# Designing a minibinder against an archaeal thioredoxin

A tryptophan sits just ahead of the two active-site cysteines of the thiol reductase thioredoxin from a Thermoplasmata archaeon. This ring and the nearby loops form the site for a 94-residue minibinder. All structures and binding outcomes here are computed, not measured.

Target: MPKPVPGTVVIVNDENFDQEVIRSEIPVVVDFYADWCAPCRATEALMRELSEHWVGRVKFAKVIVDESSAVTQSYGIHSIPAYLFLDQGKEKGREIGPVEPGEFRTILKKYFEFA

Starting binder: MKITLKVKKVPLPQGGDLYATLERVEEEDGSVHNYFVLTLKKDGKEAPYTNVPVFNTDDFDAEIEGDEVVVRFFGKEEFEERFSLEDIIKKHLR

Co-folded model of the target and the binder:
């Protein structure tokens, strides 16, 4: 196997959300998804690519809604996929529904300030 | 495997018709989830704008408010989603 690219999508749930997302020192994109959700699976490769591209600058976290009802409910997630954009534990914005690959970089710059 | 629960036609001010549909879908693993579908029929073309699962809802209403389609969902939960008419039409032209 070729060397893996640093930067992975972190699996989070009700128990580690505070540590992995709220307390993160860098901005976090939270992807609410489920394995049975076809539109969620359609963007999974994009999330991996983005996590690799933005390693060290943006953390990508994945919440499995079937196993994380408290987090899902507390953020009012009513449909998936859904993406939250948090910085310093504060929600900067959200995008509900599938996002086109070309639009995601623009959305990142919209919610997160980069040099 | 897929059952239509509700369809509502929402005529657009710019011409064309949105079809808002709530569907019950049995997934490959046997689980059952409701999906909300928006399809635009305009200029001889019919194409989906969105097709995503929605939680804890089994009914909806949809109407035009200004430059948006406002969809209110009902069931165990009540919530609304807003869709830009400009975005819907832009995607349809692609």
């Amino acid at each position: 196997m070729p060397k893996p690219v640093p930067g992975t999508v972190v699996i989070v749930n009700d128990e580690n959300f505070d540590q992995e997302v709220i307390r993160s020192e860098i901005p976090v994109v939270v992807d609410f998804y489920a394995d049975w959700c076809a539109p969620c699976r359609a963007t999974e490769a994009l999330m991996r690519e983005l996590s690799e591209h933005w390693v060290g600058r943006v953390k990508f976290a994945k919440v499995i809604v079937d196993e994380s009802s408290a987090v899902t409910q507390s953020y009012g997630i009513h449909s998936i996929p859904a993406y939250l954009f948090l910085d310093q534990g504060k929600e900067k914005g959200r995008e509900i529904g599938p996002v086109e690959p070309g639009e995601f970089r623009t959305i990142l710059k919209k919610y997160f300030e980069f040099a | 495997m897929k059952i239509t629960l509700k369809v509502k036609k929402v005529p657009l001010p710019q011409g064309g018709d949105l079809y808002a549909t709530l569907e019950r879908v049995e997934e490959e693993d046997g689980s059952v989830h409701n999906y909300f579908v928006l399809t635009l029929k305009k200029d001889g073309k019919e194409a989906p704008y969105t097709n995503v699962p929605v939680f804890n809802t089994d009914d909806f209403d949809a109407e035009i408010e200004g430059d948006e389609v406002v969809v209110r969902f009902f069931g165990k939960e009540e919530f609304e989603e807003r869709f830009s008419l400009e975005d819907i039409i832009k995607k349809h032209l692609r």

Each design changes the best binder so far, called the parent. Residues belong to the binder unless marked as the target's.

## 1. H33W and F79H

H33 in strand 3 packs on target W36, and F79 in strand 7 on target H78. With H33W and F79H, the binder is predicted to be far looser than the parent. No reliable pose emerges, so neither change can be singled out.

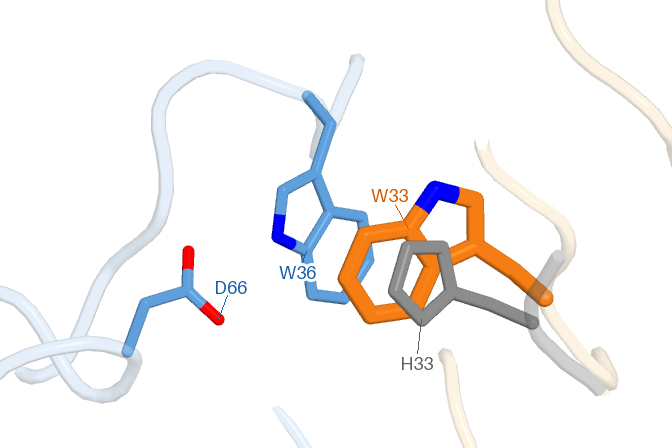
H33W overlaid on the parent's pose near target W36 and D66, with the old side chain gray, the new one orange and target residues blue. Each close-up shows one of several predicted models, with close polar atoms joined by dashes; a bond that most other predictions lack is treated as absent in the text.

## 2. F55L and F79Y

Loop residue F55 touches target W36, I77, H78 and I80, and forms a backbone hydrogen bond with that histidine, which F79 also touches. On F55L with F79Y, the prediction is binding much like the parent's. L55 keeps the bond but packs only on target H78, as does Y79. The backbone bond may matter more than the ring's reach.

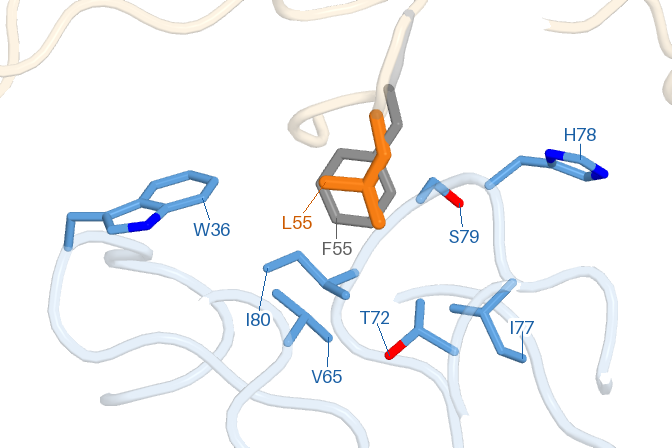
F55L beside target W36, I77, H78 and I80.

## 3. E27Q and H33F

E27 in strand 2 and H33 both lie against target W36. Tested: E27Q with H33F. Predicted verdict: a large loss. There is no dependable pose. Both designs replacing H33 with a larger, less polar ring fare badly, though each carries a second change.

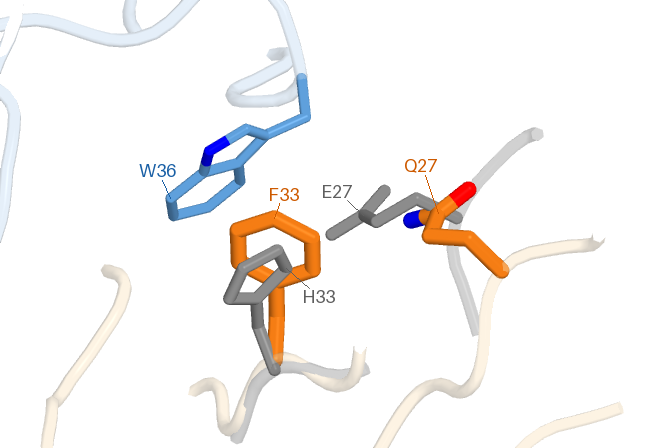
H33F and E27Q overlaid on the parent's pose at target W36.

## 4. F55L and F79G

F55 and F79 share target H78. Combining F55L with F79G gives a looser predicted binder than the parent. L55 keeps its backbone bond, but G79 hardly reaches the histidine. V54, T57 and F73 pick up contacts with it, while E77 loses its hydrogen bond. Only position 79 differs from design 2, suggesting that a ring there supports target H78.

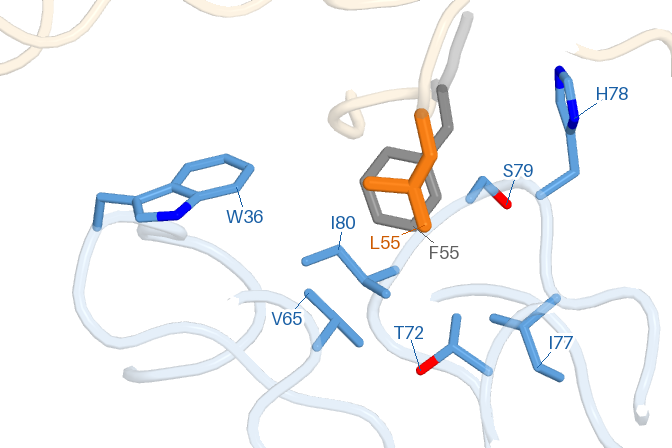
F55L near target I77, H78 and I80.

## 5. E27D and F55I

E27 and F55 both touch target W36. As for E27D with F55I, modelled binding is much looser. The complex has no trustworthy pose. Isoleucine, unlike leucine, branches next to the backbone and might disturb the bond to target H78, but the shorter D27 could also be responsible.

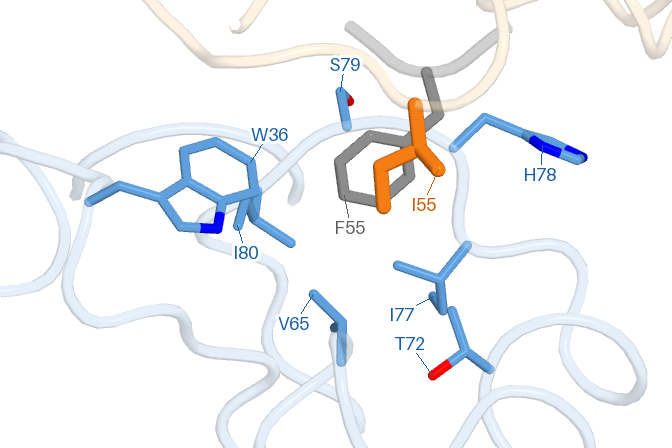
F55I near target W36, H78 and I80.

## 6. P53M and E77P

P53 in strand 4 packs on target W36, C37 and I80, and loop residue E77 hydrogen-bonds to target H78. Tested: P53M with E77P. Predicted verdict: a gain, making this the parent.

M53 packs on target W36 and I80 and adds a backbone hydrogen bond to the latter, while P77 rests on target H78. Y35 now bonds to the backbone of target W36 and touches target P39. V52 moves from target P98 to S79, and E27 loses its contact. Replacing proline frees a backbone NH, a plausible source of the gain, though neither change is isolated.

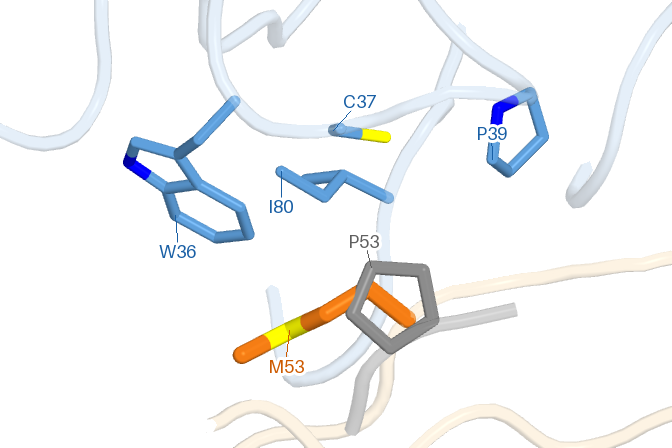
P53M among target W36, C37, P39 and I80.

## 7. F55H and F79Y

F55 now packs on target V65, I77, H78 and I80, with F79 still on the histidine. F55H with F79Y yields a binder expected to be far looser than the parent. No convincing pose is found. Since Y79 is tolerated in design 2, suspicion falls on placing polar H55 in a largely hydrophobic patch.

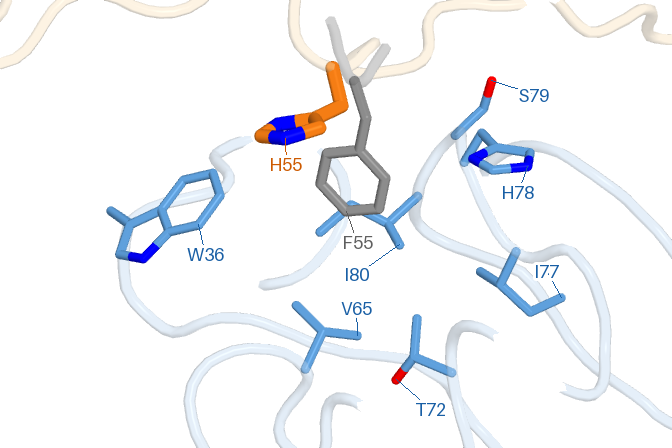
F55H near target V65, I77, H78 and I80.

## 8. N51E and L85I

N51 in strand 4 touches target P39, while L85 in the helix has no steady contact. For N51E with L85I, predicted binding stays level with the parent's. E51 keeps the same contact and M53 gains one with target C37. The new charge finds no partner, which may explain the lack of effect.

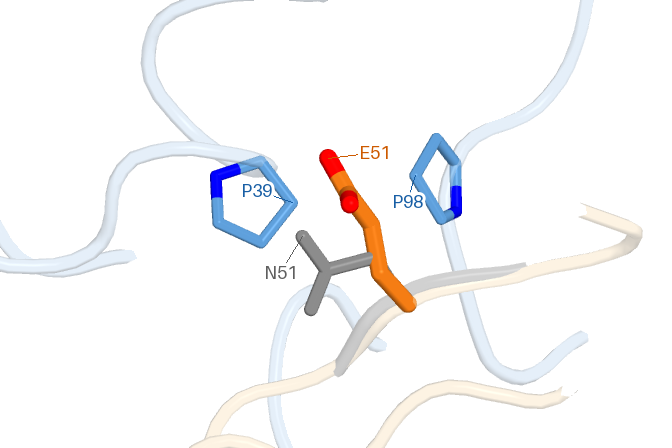
N51E beside target P39 and P98.

## 9. N51E and M53A

N51 touches target P39, and M53 packs on target W36 and I80. Tested: N51E with M53A. Predicted verdict: a large gain, and both changes carry into the new parent.

E51 stays on target P39. A53 gives up packing on target I80 but keeps the backbone bond and its contact with target W36, which F55 now reaches again. With N51E apparently neutral in design 8, alanine is the likelier cause. A small side chain may let the two backbones fit together more comfortably.

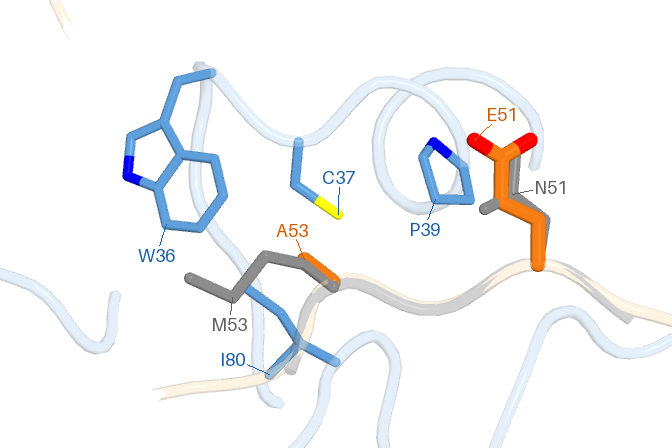
M53A and N51E near target W36, C37, P39 and I80.

## 10. I64V and E78D

Neither I64 in strand 5 nor loop residue E78 steadily touches the target. With I64V and E78D, the binder is modelled as about as tight as the parent. Both shorter side chains remain outside the interface, which probably explains the result.

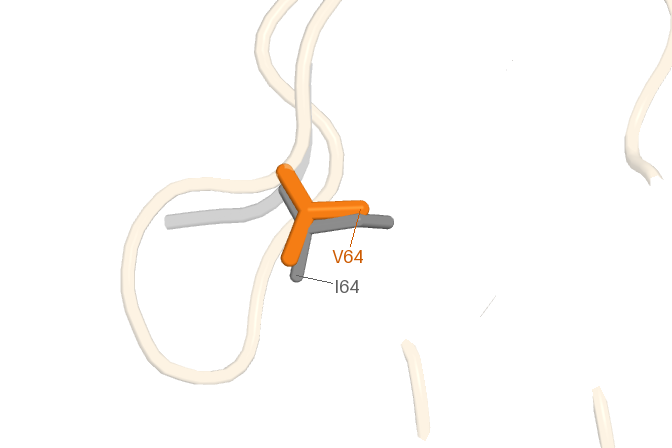
I64V, with no target residue close enough to draw.

## 11. K45R and V52I

In strand 4, K45 has no steady contact, while V52 packs on target S79, I80 and I96. On K45R with V52I, the prediction is essentially unchanged binding. R45 stays clear and I52 touches the same three residues, so the extra carbon seems to fit without adding much.

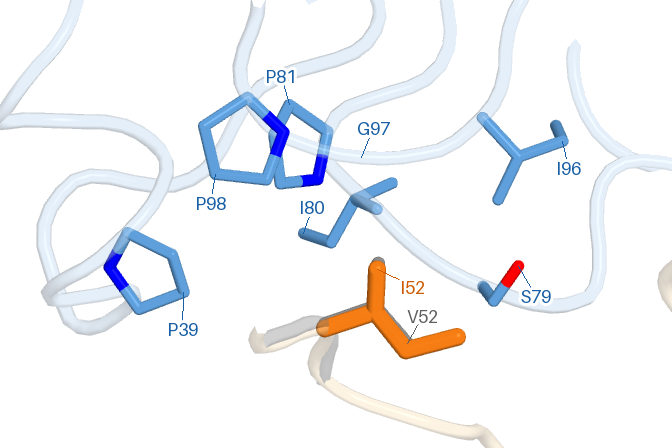
V52I near target S79, I80 and I96.

## 12. K42M and V52I

K42 in strand 3 is off the interface, and V52 sits on target S79, I80 and I96. Tested: K42M with V52I. Predicted verdict: neutral. I52 keeps valine's partners and M42 gains none, so this lysine's charge appears dispensable.

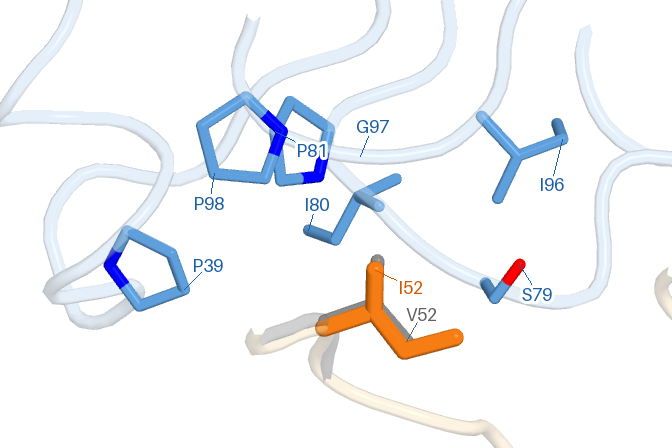
V52I beside target S79, I80, I96 and P98.

## 13. V52I and L85I

V52 has its three target partners, and L85 has none. Pairing V52I with L85I gives a binder expected to match the parent. Contacts are unchanged, as might be anticipated from swaps between similar hydrophobic residues.

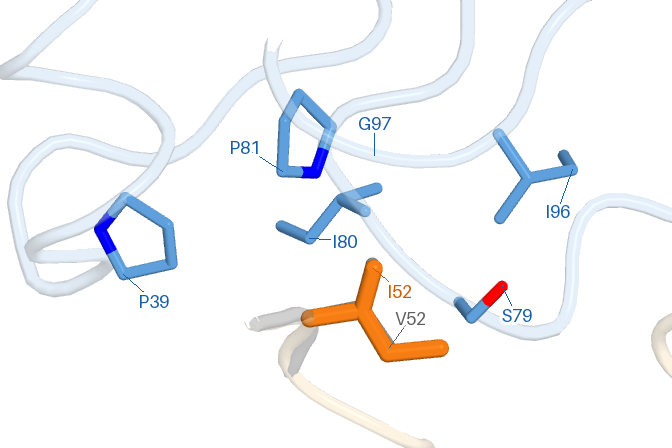
V52I among target S79, I80, P81 and I96.

## 14. A53P and F55W

A53 and F55 both touch target W36 and form backbone bonds to target I80 and H78, respectively. For A53P with F55W, modelled binding is much looser. No reliable pose remains. Proline cannot donate a backbone hydrogen bond, and tryptophan may crowd the patch. The starting binder docks with P53, so proline alone may not explain the collapse.

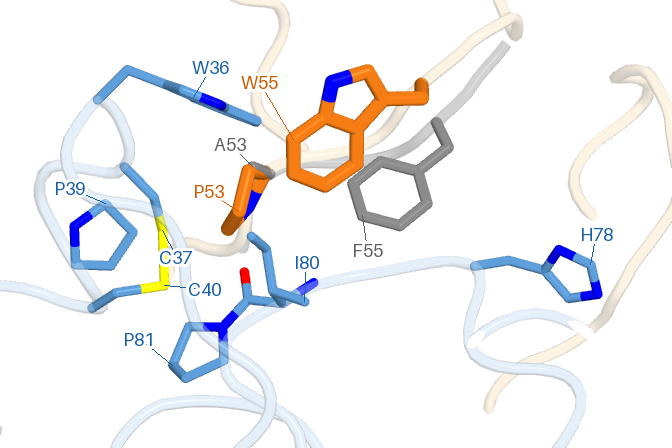
F55W and A53P overlaid on the parent's pose near target W36, H78 and I80.

## 15. V52I and L93K

V52 rests on target S79, I80 and I96, while L93 in the helix lacks a steady contact. Tested: V52I with L93K. Predicted verdict: neutral. I52 packs as before, and the new lysine forms no lasting salt bridge, so it probably contributes little.

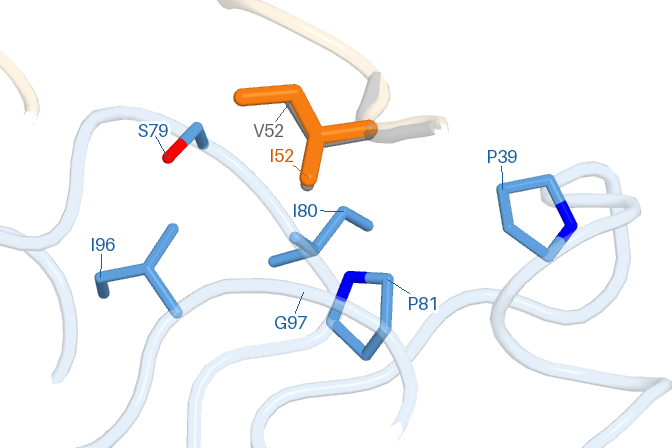
V52I near target S79, I80, I96 and G97.

## 16. T21I and V37S

T21 in strand 2 and V37 in strand 3 lack steady target contacts. With T21I and V37S, the binder is predicted to be as tight as the parent. Neither replacement engages the target, so polarity at these positions seems to matter little.

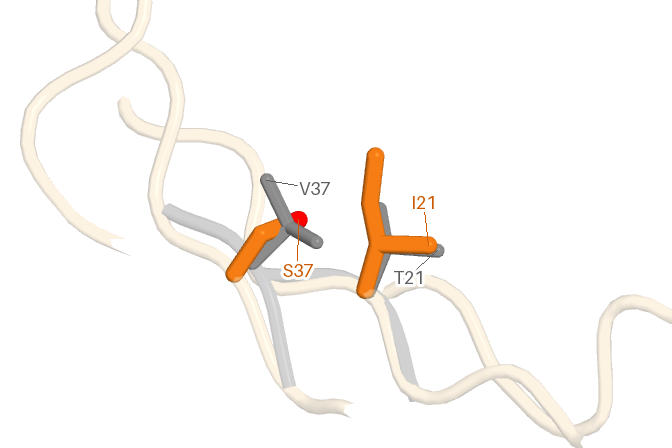
T21I and V37S, with no target residue close enough to draw.

## 17. F79L and R94P

F79 packs on target H78, and the C-terminal R94 forms a salt bridge with target E103. As for F79L with R94P, computed binding is far looser. L79 still touches the histidine, but P94 loses its contact, and K91 abandons target E100 to pair with target E103. One lysine seemingly cannot cover both glutamates, though losing the ring at 79 may also contribute.

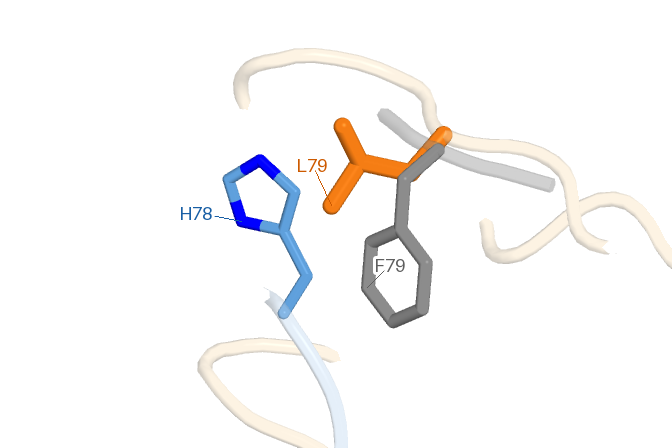
F79L beside target H78.

## 18. E51A and F55P

E51 touches target P39. F55 packs on target W36, V65, I77, H78 and I80 and holds its backbone bond. Tested: E51A with F55P. Predicted verdict: a loss. A51 only grazes the target, and P55 retains just target W36, although V54 gains a contact with target S79. The lost backbone bond and reduced packing are likely causes, with the shares unresolved.

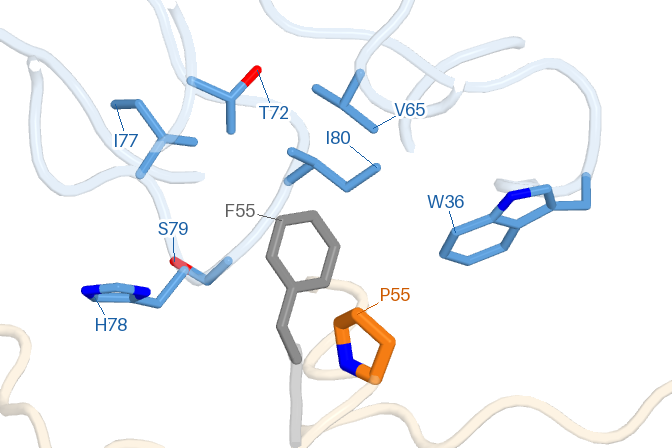
F55P near target W36, V65, I77, H78 and I80.

## 19. P77I and F83M

P77 packs on target H78, and F83 in strand 7 only brushes target I96. P77I with F83M gives a binder predicted to equal the parent. I77 keeps the histidine contact and M83 has no steady partner, suggesting that position 77 does not specifically need proline.

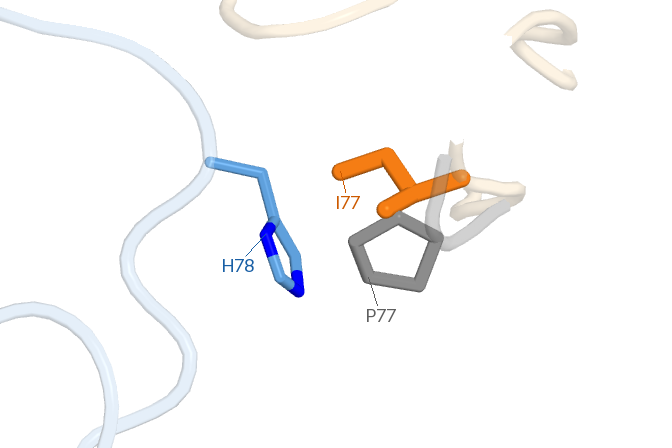
P77I beside target H78.

## The best design

Design 9 is the best overall, with a confidently modelled interface and far better predicted binding than the start. Its net changes are N51E, P53A and E77P.

Final binder: MKITLKVKKVPLPQGGDLYATLERVEEEDGSVHNYFVLTLKKDGKEAPYTEVAVFNTDDFDAEIEGDEVVVRFFGKPEFEERFSLEDIIKKHLR

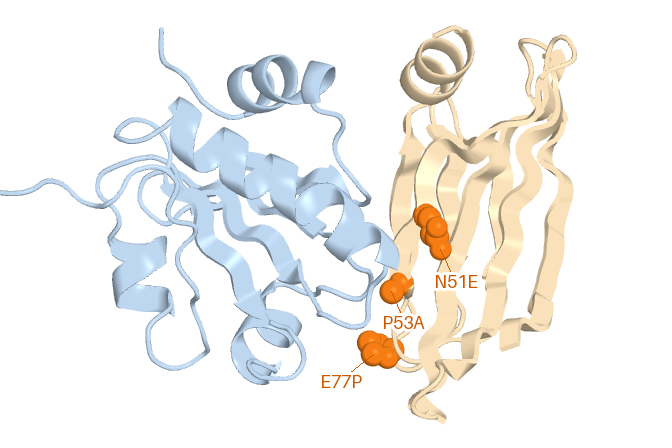
The final complex, with the target pale blue, the binder pale orange and side chains that differ from the start as orange spheres.

## What this target wants

The predictions favor backbone hydrogen bonds from binder positions 53 and 55 to target I80 and H78. Position 53 does best with small alanine. Position 55 suits phenylalanine, which reaches target W36, V65, I77 and I80, although leucine is tolerated in an early design. Between the two bonds' flanking contacts, valine or isoleucine at 52 serves equally well against target S79, I80 and I96.

The favored arrangement also keeps H33 and Y35 on target W36, E51 on target P39, and an aromatic ring at 79 with proline or isoleucine at 77 on target H78. E81 hydrogen-bonds to target S79, while positively charged K91 and R94 meet target E100 and E103.

The predictions argue against proline at 53, 55 or 94, histidine, isoleucine or tryptophan at 55, larger rings at 33, and removing the ring at 79. Because all changes come in pairs, these warnings remain inferences.